# Tuning a nanobody against an Acinetobacter DUF7738 protein

The target is a DUF7738 domain-containing protein from Acinetobacter, possibly just one domain of it: MKKFIITALLAASTSSAFAIDHMLINGKKVTMEDSRSTLTQKLGKPSSTGKGYNEWKFGSTQVYAAYNQYGLQKLSAMTTGNTSSLVAVVNDKRIQLRKDTFNNVTSKLKRGCTDIQELRYADQYTFSTRIGAEGEYNAVFEAEGKTDPIYSITFTYEDAEYNQGCNY

The starting binder is a 120-residue nanobody (VHH): DVQLVESGGGLVQAGGSLGLSCAASGTSHFFPDMGWYRQAPGKQREMVATSLRSGSLKYADSAKGRFTISRDNAKNTVYLQMNSLKPEDTAVYYCNYISGLALSPPEEYWGQGTQVTVSS

Folding the sequences together gives this model.
């Protein structure tokens, strides 16, 4: 998978700032443009390192990064705590882990796909939307139910088969 | 691959207590669901308690009030504290692990089991 830097030709317009979709983790802005080395500089020494990944554990919050020969391919954050300073900024909308509900996310972002996975003991709702200058990757949000706070935010180049509705 | 090692089983008298432990090792353990199932001879394997990746805890009716599941994410370990044990709790207890990264198919793993025997 290739990453492209796109220089947009700007006419004098009031378009949204060309903001890179990012997460705020421990006050640090992390993006899909980060590398293994820049993530380590920003987040500190990983709690665990393996072939093609790093993992950070900050109390009830965990951060995961996966890499291949082209660089960062997945960046994920999850928490089991009831409060979190972890924020995603996606399409210029702020989404706060453990505070914004699934419905808040779909209402703020509007365009995307919802999937519902029925697990033996709980449903898992996912909402995904295209992000990046060319829509080259996805932001994915997970919650137990539509009125529940999201507990996971993932940026990834992976596509999924969507089994429910897409609104693009 | 994920490897799961259960420990803490054994023989105990009715009314007693046991603590089970299940440590996960291997790769790619971000955000698992982890839990305990049991199987008595001639019976179907049944859920006892599950700690979901979301932080939610689920218990079978037979376990509520007597058993407590907990986990230590730093050690990739889940625990089951079993109190007020009864002979009908006698079974092989299995650790269950389901990986759950977004957009990836879930992967399920089982331990080899640990025997719990409750005598009257």
């Amino acid at each position: 998978m290739k990453k492209f830097i796109i220089t947009a030709l700007l006419a004098a317009s009031t378009s949204s700032a060309f903001a890179i979709d990012h997460m705020l983790i421990n006050g640090k802005k992390v993006t899909m443009e980060d590398s293994r080395s820049t993530l380590t500089q920003k987040l500190g020494k990983p709690s665990s390192t393996g072939k093609g990944y790093n993992e950070w554990k900050f109390g009830s919050t965990q951060v995961y990064a996966a890499y291949n020969q082209y660089g960062l391919q997945k960046l994920s954050a999850m928490t089991t705590g009831n409060t979190s300073s972890l924020v995603a900024v996606v399409n210029d909308k702020r989404i706060q882990l453990r505070k914004d509900t699934f419905n808040n996310v779909t209402s703020k972002l509007k365009r995307g796909c919802t999937d519902i996975q029925e697990l033996r003991y709980a449903d898992q709702y996912t909402f995904s939307t295209r992000i990046g200058a060319e829509g080259e990757y996805n932001a994915v949000f997970e919650a137990e139910g539509k009125t529940d706070p999201i507990y996971s935010i993932t940026f990834t180049y992976e596509d999924a088969e969507y089994n429910q509705g897409c609104n693009y | 691959d994920v490897q799961l090692v259960e420990s803490g089983g054994g023989l105990v008298q009715a009314g007693g207590s046991l603590g089970l432990s299940c440590a996960a090792s291997g790769t790619s353990h971000f955000f698992p669901d982890m839990g305990w199932y049991r199987q008595a001879p001639g019976k179907q394997r049944e859920m006892v308690a599950t700690s979901l990746r979301s932080g939610s805890l689920k218990y079978a009716d037979s376990a509520k009030g007597r058993f407590t599941i907990s986990r230590d994410n730093a050690k990739n370990t889940v625990y089951l504290q079993m109190n007020s044990l009864k002979p009908e709790d006698t079974a092989v207890y299995y650790c269950n692990y389901i990986s759950g990264l977004a957009l990836s198919p879930p992967e399920e793993y089982w331990g080899q089991g640990t025997q719990v025997t409750v005598s009257s």

The site is mostly beta strands, with a few loops. At the start, the binder's CDR1 lies against target E55, Q62, Y64 and M78, and CDR2 against target E144 and Y151. CDR3 covers target V140 and T154, while framework residues meet target R120 and Y121.

All structures and outcomes here are computed predictions, and no binding has been measured. Numbering runs sequentially along each chain rather than following an antibody scheme. Each candidate is built on, and compared with, the best design so far, called the parent sequence.

## 1. S56A, L101I, L103D, P106Y

Together, S56A, L101I, L103D and P106Y are expected to hurt. Binder A56 cannot keep serine's hydrogen bond to target E144, and I101 loses leucine's packing on target Y64. Binder D103 trades contact with target V140 and A160 for a salt bridge to target K74, but sits near the like charge of target E158. Binder Y106 gains packing on target L119, apparently too little compensation. The parent sequence stays.

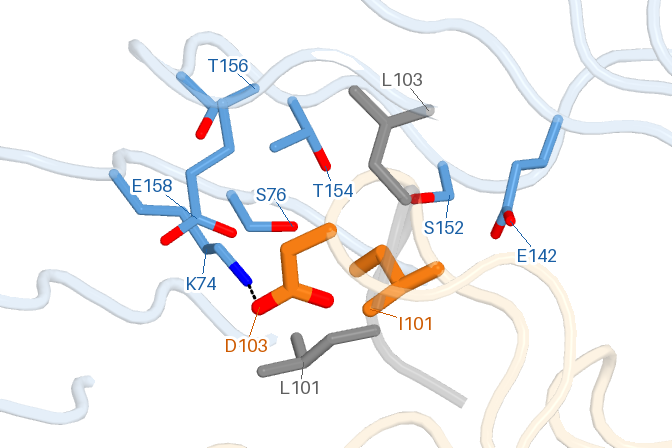
L103D and L101I near target K74, E142 and E158, with old side chains gray, new ones orange and target residues blue. Throughout, dashed lines are the polar contacts of just the one model drawn; the text goes by what most predictions agree on, which may be fewer bonds.

## 2. L52S, S54I, I98V, G100K

The combination of L52S, S54I, I98V and G100K is computed to be favorable. Binder S52 hydrogen-bonds to target E144, which leucine only grazed. Binder I54 gives up hydrogen bonds to target R98 and E144 but still packs against target E144 and Y151.

In CDR3, V98 settles against target Y121. Where glycine had no steady contact, binder K100 lies along target L119 and hydrogen-bonds to target Q124, using both its hydrocarbon stem and its polar tip. The credit cannot be divided, and all four replacements enter the parent sequence.

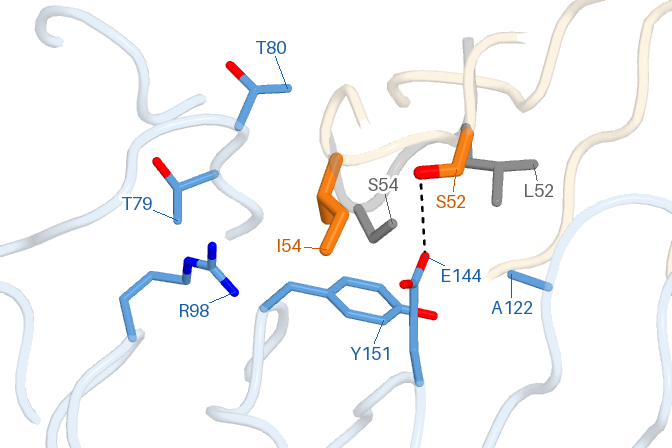
S54I and L52S beside target R98, E144 and Y151.

## 3. D33F, K100S

With D33F and K100S, the candidate is inferior by the score. Binder F33 keeps aspartate's contact with target Y121 and adds target L119. Binder S100, however, is too short to preserve lysine's packing on target L119 and hydrogen bond to target Q124. That loss may be the cause, though the ring could also contribute. Neither is kept.

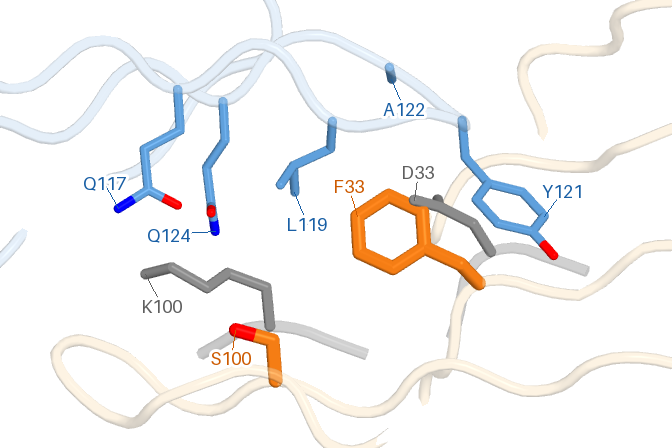
K100S and D33F with target L119, Y121 and Q124.

## 4. I54S, A102G, S104R, P105K

I54S, A102G, S104R and P105K are jointly predicted to be strongly deleterious. Binder S54 recovers its hydrogen bonds to target R98 and E144, but CDR3 suffers. Without alanine's methyl group, G102 only brushes target V140 and T154, and the backbone hydrogen bond to target E142 goes too. Binder R104 loses serine's hydrogen bond to target E158 and brings positive charge close to target K74. Binder K105 hardly reaches the target. The set is dropped.

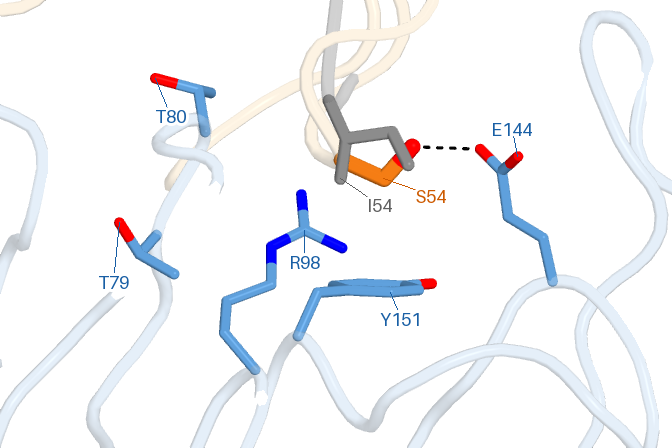
I54S next to target R98, E144 and Y151.

## 5. M34I, R53Q, K58E, N96Q

Combining M34I, R53Q, K58E and N96Q is expected to hurt badly. Binder Q53 still touches target M78 but loses arginine's packing and hydrogen bond with target Y151. Binder Q96 gives up the same kinds of contact that asparagine made with target Y121. Binder E58 gains packing on Y121, while position 34 has little contact either way. Weaker hold on these target tyrosines is a plausible explanation, and the parent sequence stands.

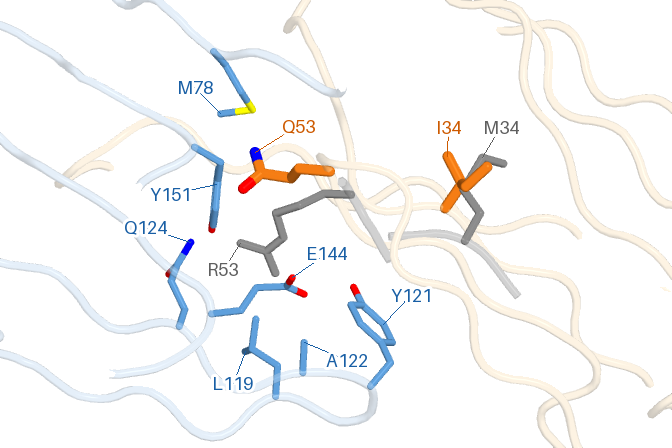
R53Q and M34I with target M78, Y121 and Y151.

## 6. A102L

On its own, A102L is computed to be unfavorable. The binder's alanine packs on target V140 and T154 while its backbone hydrogen-bonds to target E142. Leucine retains only the T154 contact, and nearby binder S104 loses its hydrogen bond to target E158. The larger side chain probably keeps the loop from lying close against the sheet. Alanine stays.

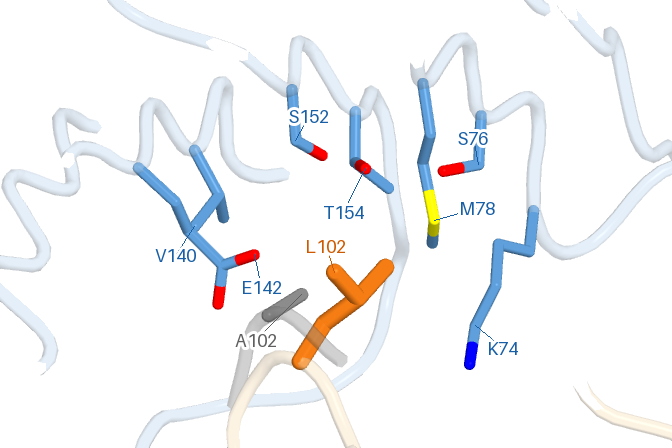
A102L facing target V140, E142 and T154.

## 7. L103E

The single replacement L103E is predicted to be strongly deleterious. Like leucine, binder E103 packs on target V140 and A160, and it even hydrogen-bonds to the A160 backbone. But it puts a carboxylate on a partly nonpolar patch bordered by target E158 and D159, where shedding water is likely costly. Binder A102 also loses its backbone hydrogen bond to target E142. Leucine is retained.

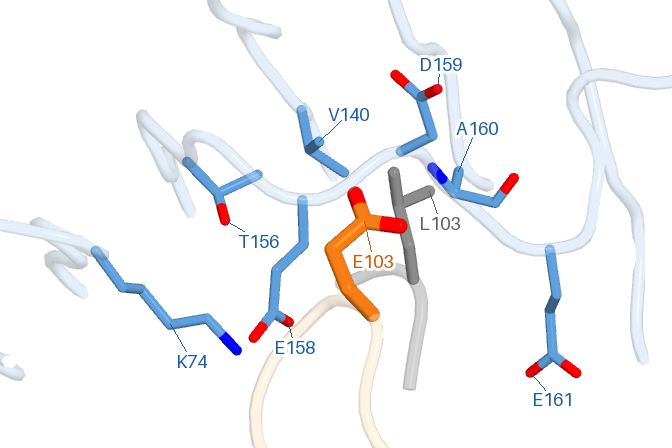
L103E among target V140, E158, D159 and A160.

## 8. L103Y

L103Y is predicted to be neutral. Binder Y103 preserves leucine's packing on target V140, D159 and A160, extends to target E158, and hydrogen-bonds to target S128. The patch seems to accommodate a large uncharged side chain, although the added contacts bring no net gain. The parent sequence keeps leucine.

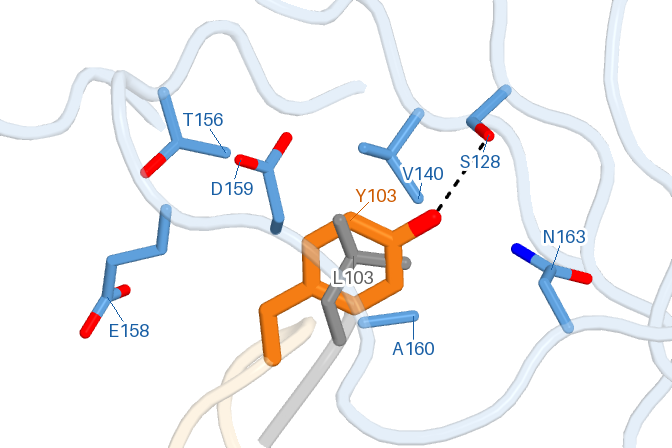
L103Y with target S128, V140 and A160.

## 9. P105T

P105T is expected to make little difference. Neither proline nor threonine at this binder position touches the target steadily, which may explain the tolerance. Binder S104 loses its hydrogen bond to target E158 and K100 its packing on target L119, so neither contact appears indispensable here. Proline remains.

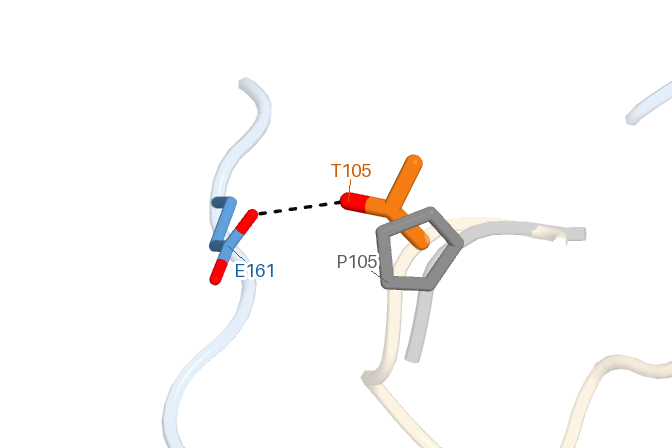
P105T and target E161.

## 10. I54V, N96V, L103F, P105S

The candidate carrying I54V, N96V, L103F and P105S is far inferior by the score. Binder V54 keeps target Y151 but no longer packs on target E144. Binder V96 still touches target Y121, without asparagine's hydrogen bond. Binder F103 covers target V140 and A160, yet neighboring A102 loses its packing on target V140 and T154. Position 105 still has no steady contact. The cost cannot be pinned on one replacement, and none is adopted.

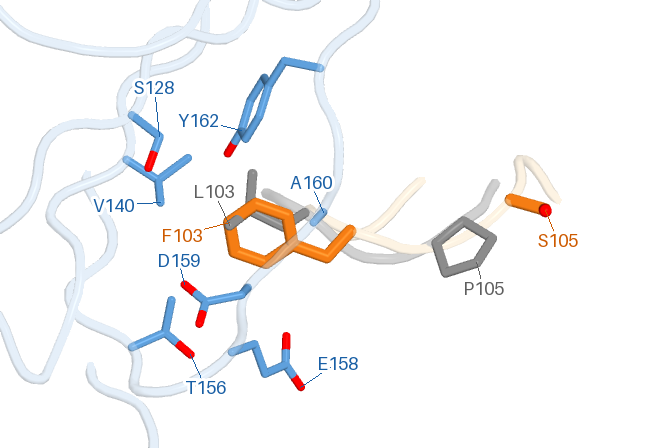
L103F and P105S with target V140, A160 and Y162.

## 11. L103S

L103S alone is expected to hurt substantially. Leucine's packing on target V140, D159 and A160 disappears, and binder S103 makes only glancing contacts. Read alongside glutamate and tyrosine, this suggests the position needs bulk without negative charge. Leucine stays in place.

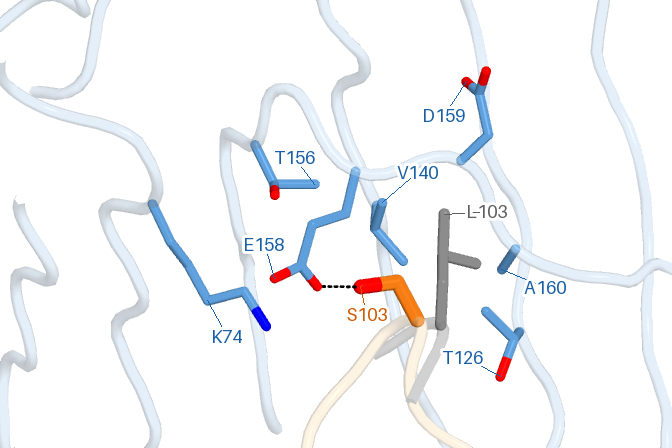
L103S near target V140, T156 and A160.

## 12. F31L

The effect of F31L is computed to be about neutral. The binder's phenylalanine spans target Q62, M78, T79 and T80, whereas leucine packs only on T80. Binder H29 also loses its hydrogen bond to target E55. The contacts do not explain why this costs so little. Phenylalanine is kept.

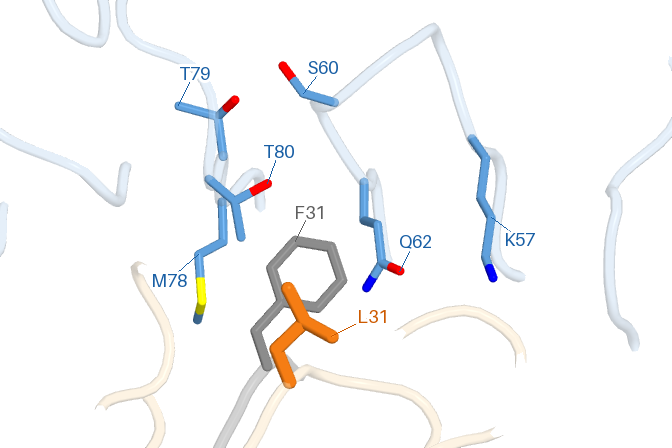
F31L beside target Q62, M78, T79 and T80.

## 13. S99D, K100Y

Pairing S99D with K100Y is computed to be very unfavorable. Binder Y100 packs on target L119 as lysine did, but loses the packing and hydrogen bond with target Q124. Position 99 has no steady contact before or after, though aspartate could affect the loop's shape. Binder H29 also loses its contacts with target Y53 and E55. Either replacement could be responsible, and both are discarded.

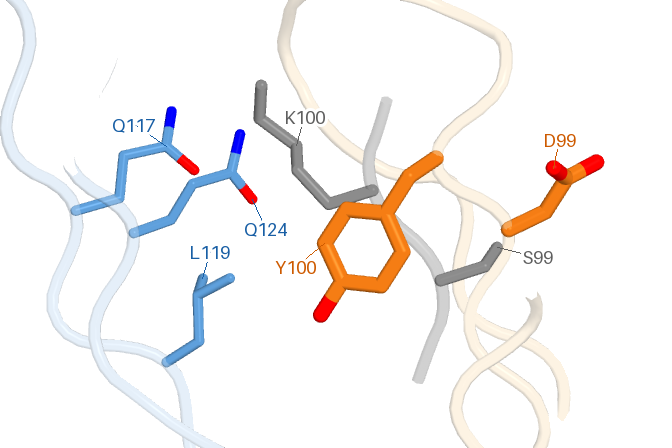
K100Y and S99D with target Q117, L119 and Q124.

## 14. D33E, K100G, A102G, P105K

As a group, D33E, K100G, A102G and P105K are predicted to be deleterious. Binder E33 adds packing on target L119 and a hydrogen bond to the target A122 backbone, and K105 reaches target E161 and Y162. Against that, binder G100 loses lysine's hold on target L119 and Q124. Binder G102 keeps the backbone hydrogen bond to target E142 but no longer packs on target V140 and T154. Removing these side chains probably outweighs the gains, and the parent sequence is unchanged.

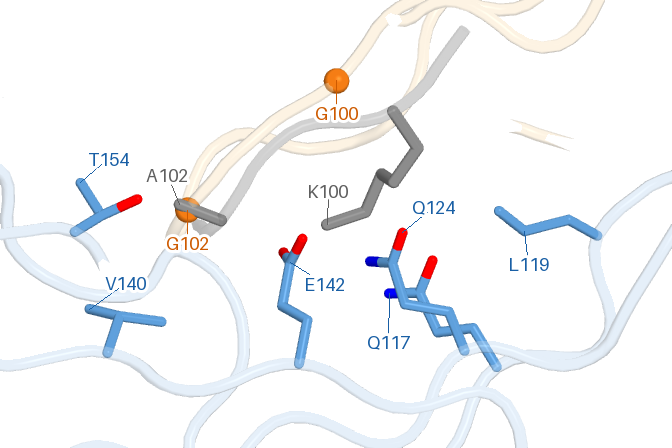
A102G and K100G with target L119, Q124, V140 and T154.

## 15. S52D, N96S

S52D plus N96S is expected to hurt a great deal. Binder S52 hydrogen-bonded to target E144, and aspartate instead sets one negative charge beside another. Binder S96 keeps the hydrogen bond to target Y121 but loses asparagine's packing. Repulsion is the likelier culprit, although it is not tested alone. Neither replacement carries forward.

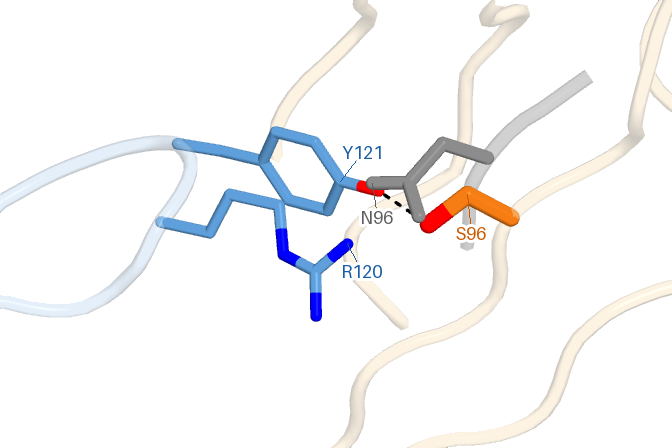
N96S beside target R120 and Y121.

## 16. S52H, I54Y

With S52H and I54Y, the design is far inferior by the score. The prediction finds no reliable placement for the binder, so new contacts cannot be read. The original side chains both met target E144, and two rings may simply crowd that spot. Binder S52 and I54 remain.

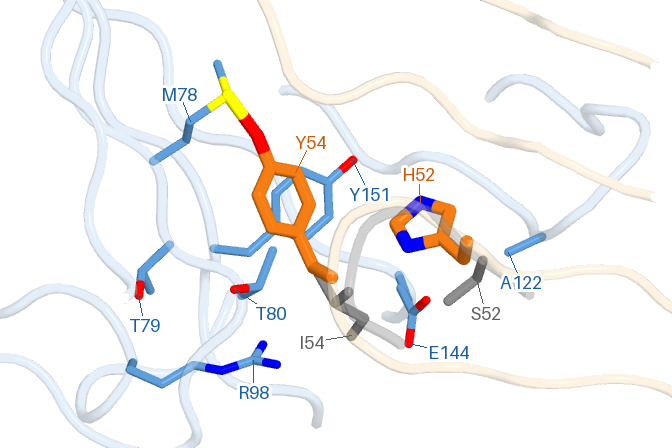
I54Y and S52H with target T80, E144 and Y151.

## 17. P32V

P32V is predicted to be beneficial. Neither side chain makes steady contact with the target, but the binder shifts. The backbone of binder T27 now hydrogen-bonds to target Y53, and binder S28 to target E55. Binder H29 leaves those residues for target S48. Proline restricts the backbone, so removing it may let CDR1 settle differently. V32 joins the parent sequence.

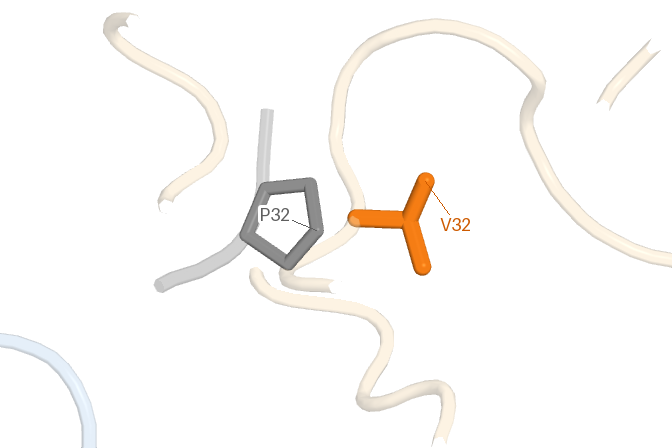
P32V, with no target residue close enough to be drawn.

## 18. S28F, D33V

S28F together with D33V is superior by the score. Binder V33 packs on target L119 and A122, where aspartate touched target Y121, and a compact nonpolar side chain plausibly suits those neighbors. Binder F28 loses serine's hydrogen bond to target E55 and only skims it. The binder shifts again, returning H29 to target Y53 and E55. The separate contributions are unknown, and both replacements are kept.

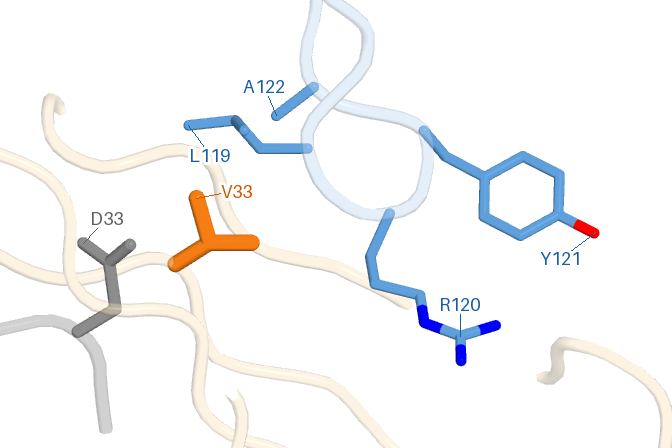
D33V with target L119, Y121 and A122.

## What this target wants

The best design is candidate 18, carrying S28F, P32V, D33V, L52S, S54I, I98V and G100K. It is far superior to the start by the score, and its interface is predicted with confidence.

Its sequence is: DVQLVESGGGLVQAGGSLGLSCAASGTFHFFVVMGWYRQAPGKQREMVATSSRIGSLKYADSAKGRFTISRDNAKNTVYLQMNSLKPEDTAVYYCNYVSKLALSPPEEYWGQGTQVTVSS

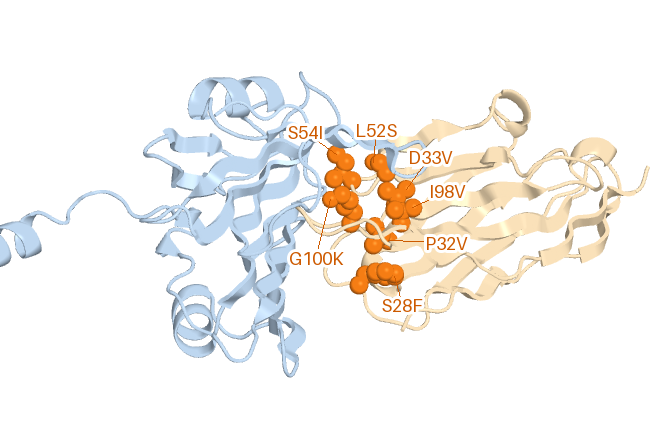
The whole final complex, with the target pale blue, the binder pale orange and side chains that differ from the start as orange spheres.

The clearest preferences are in CDR3, where single replacements isolate them. The predictions favor a small alanine at binder 102, against target V140 and T154. At binder 103 they favor a large uncharged side chain, leucine or tyrosine, over target V140 and A160. Avoid leucine at 102 and serine or glutamate at 103. In CDR1, valine is favored over proline at binder 32, apparently through loop shape.

The remaining advice rests on combined replacements and is less certain. Around target E144 and Y151, the predictions favor a small neutral hydrogen-bond donor at binder 52, arginine at 53 and isoleucine at 54. Avoid an acid at 52 or paired rings at 52 and 54. Around target L119 to Q124, they favor valines at binder 33 and 98, asparagine at 96 and a long lysine at 100.

Binder 31 and 105 each tolerate the conservative or small polar replacement tried there alone. Across the site, the predictions favor close nonpolar packing with no like charges side by side, and extra hydrogen bonds do not reliably improve on that.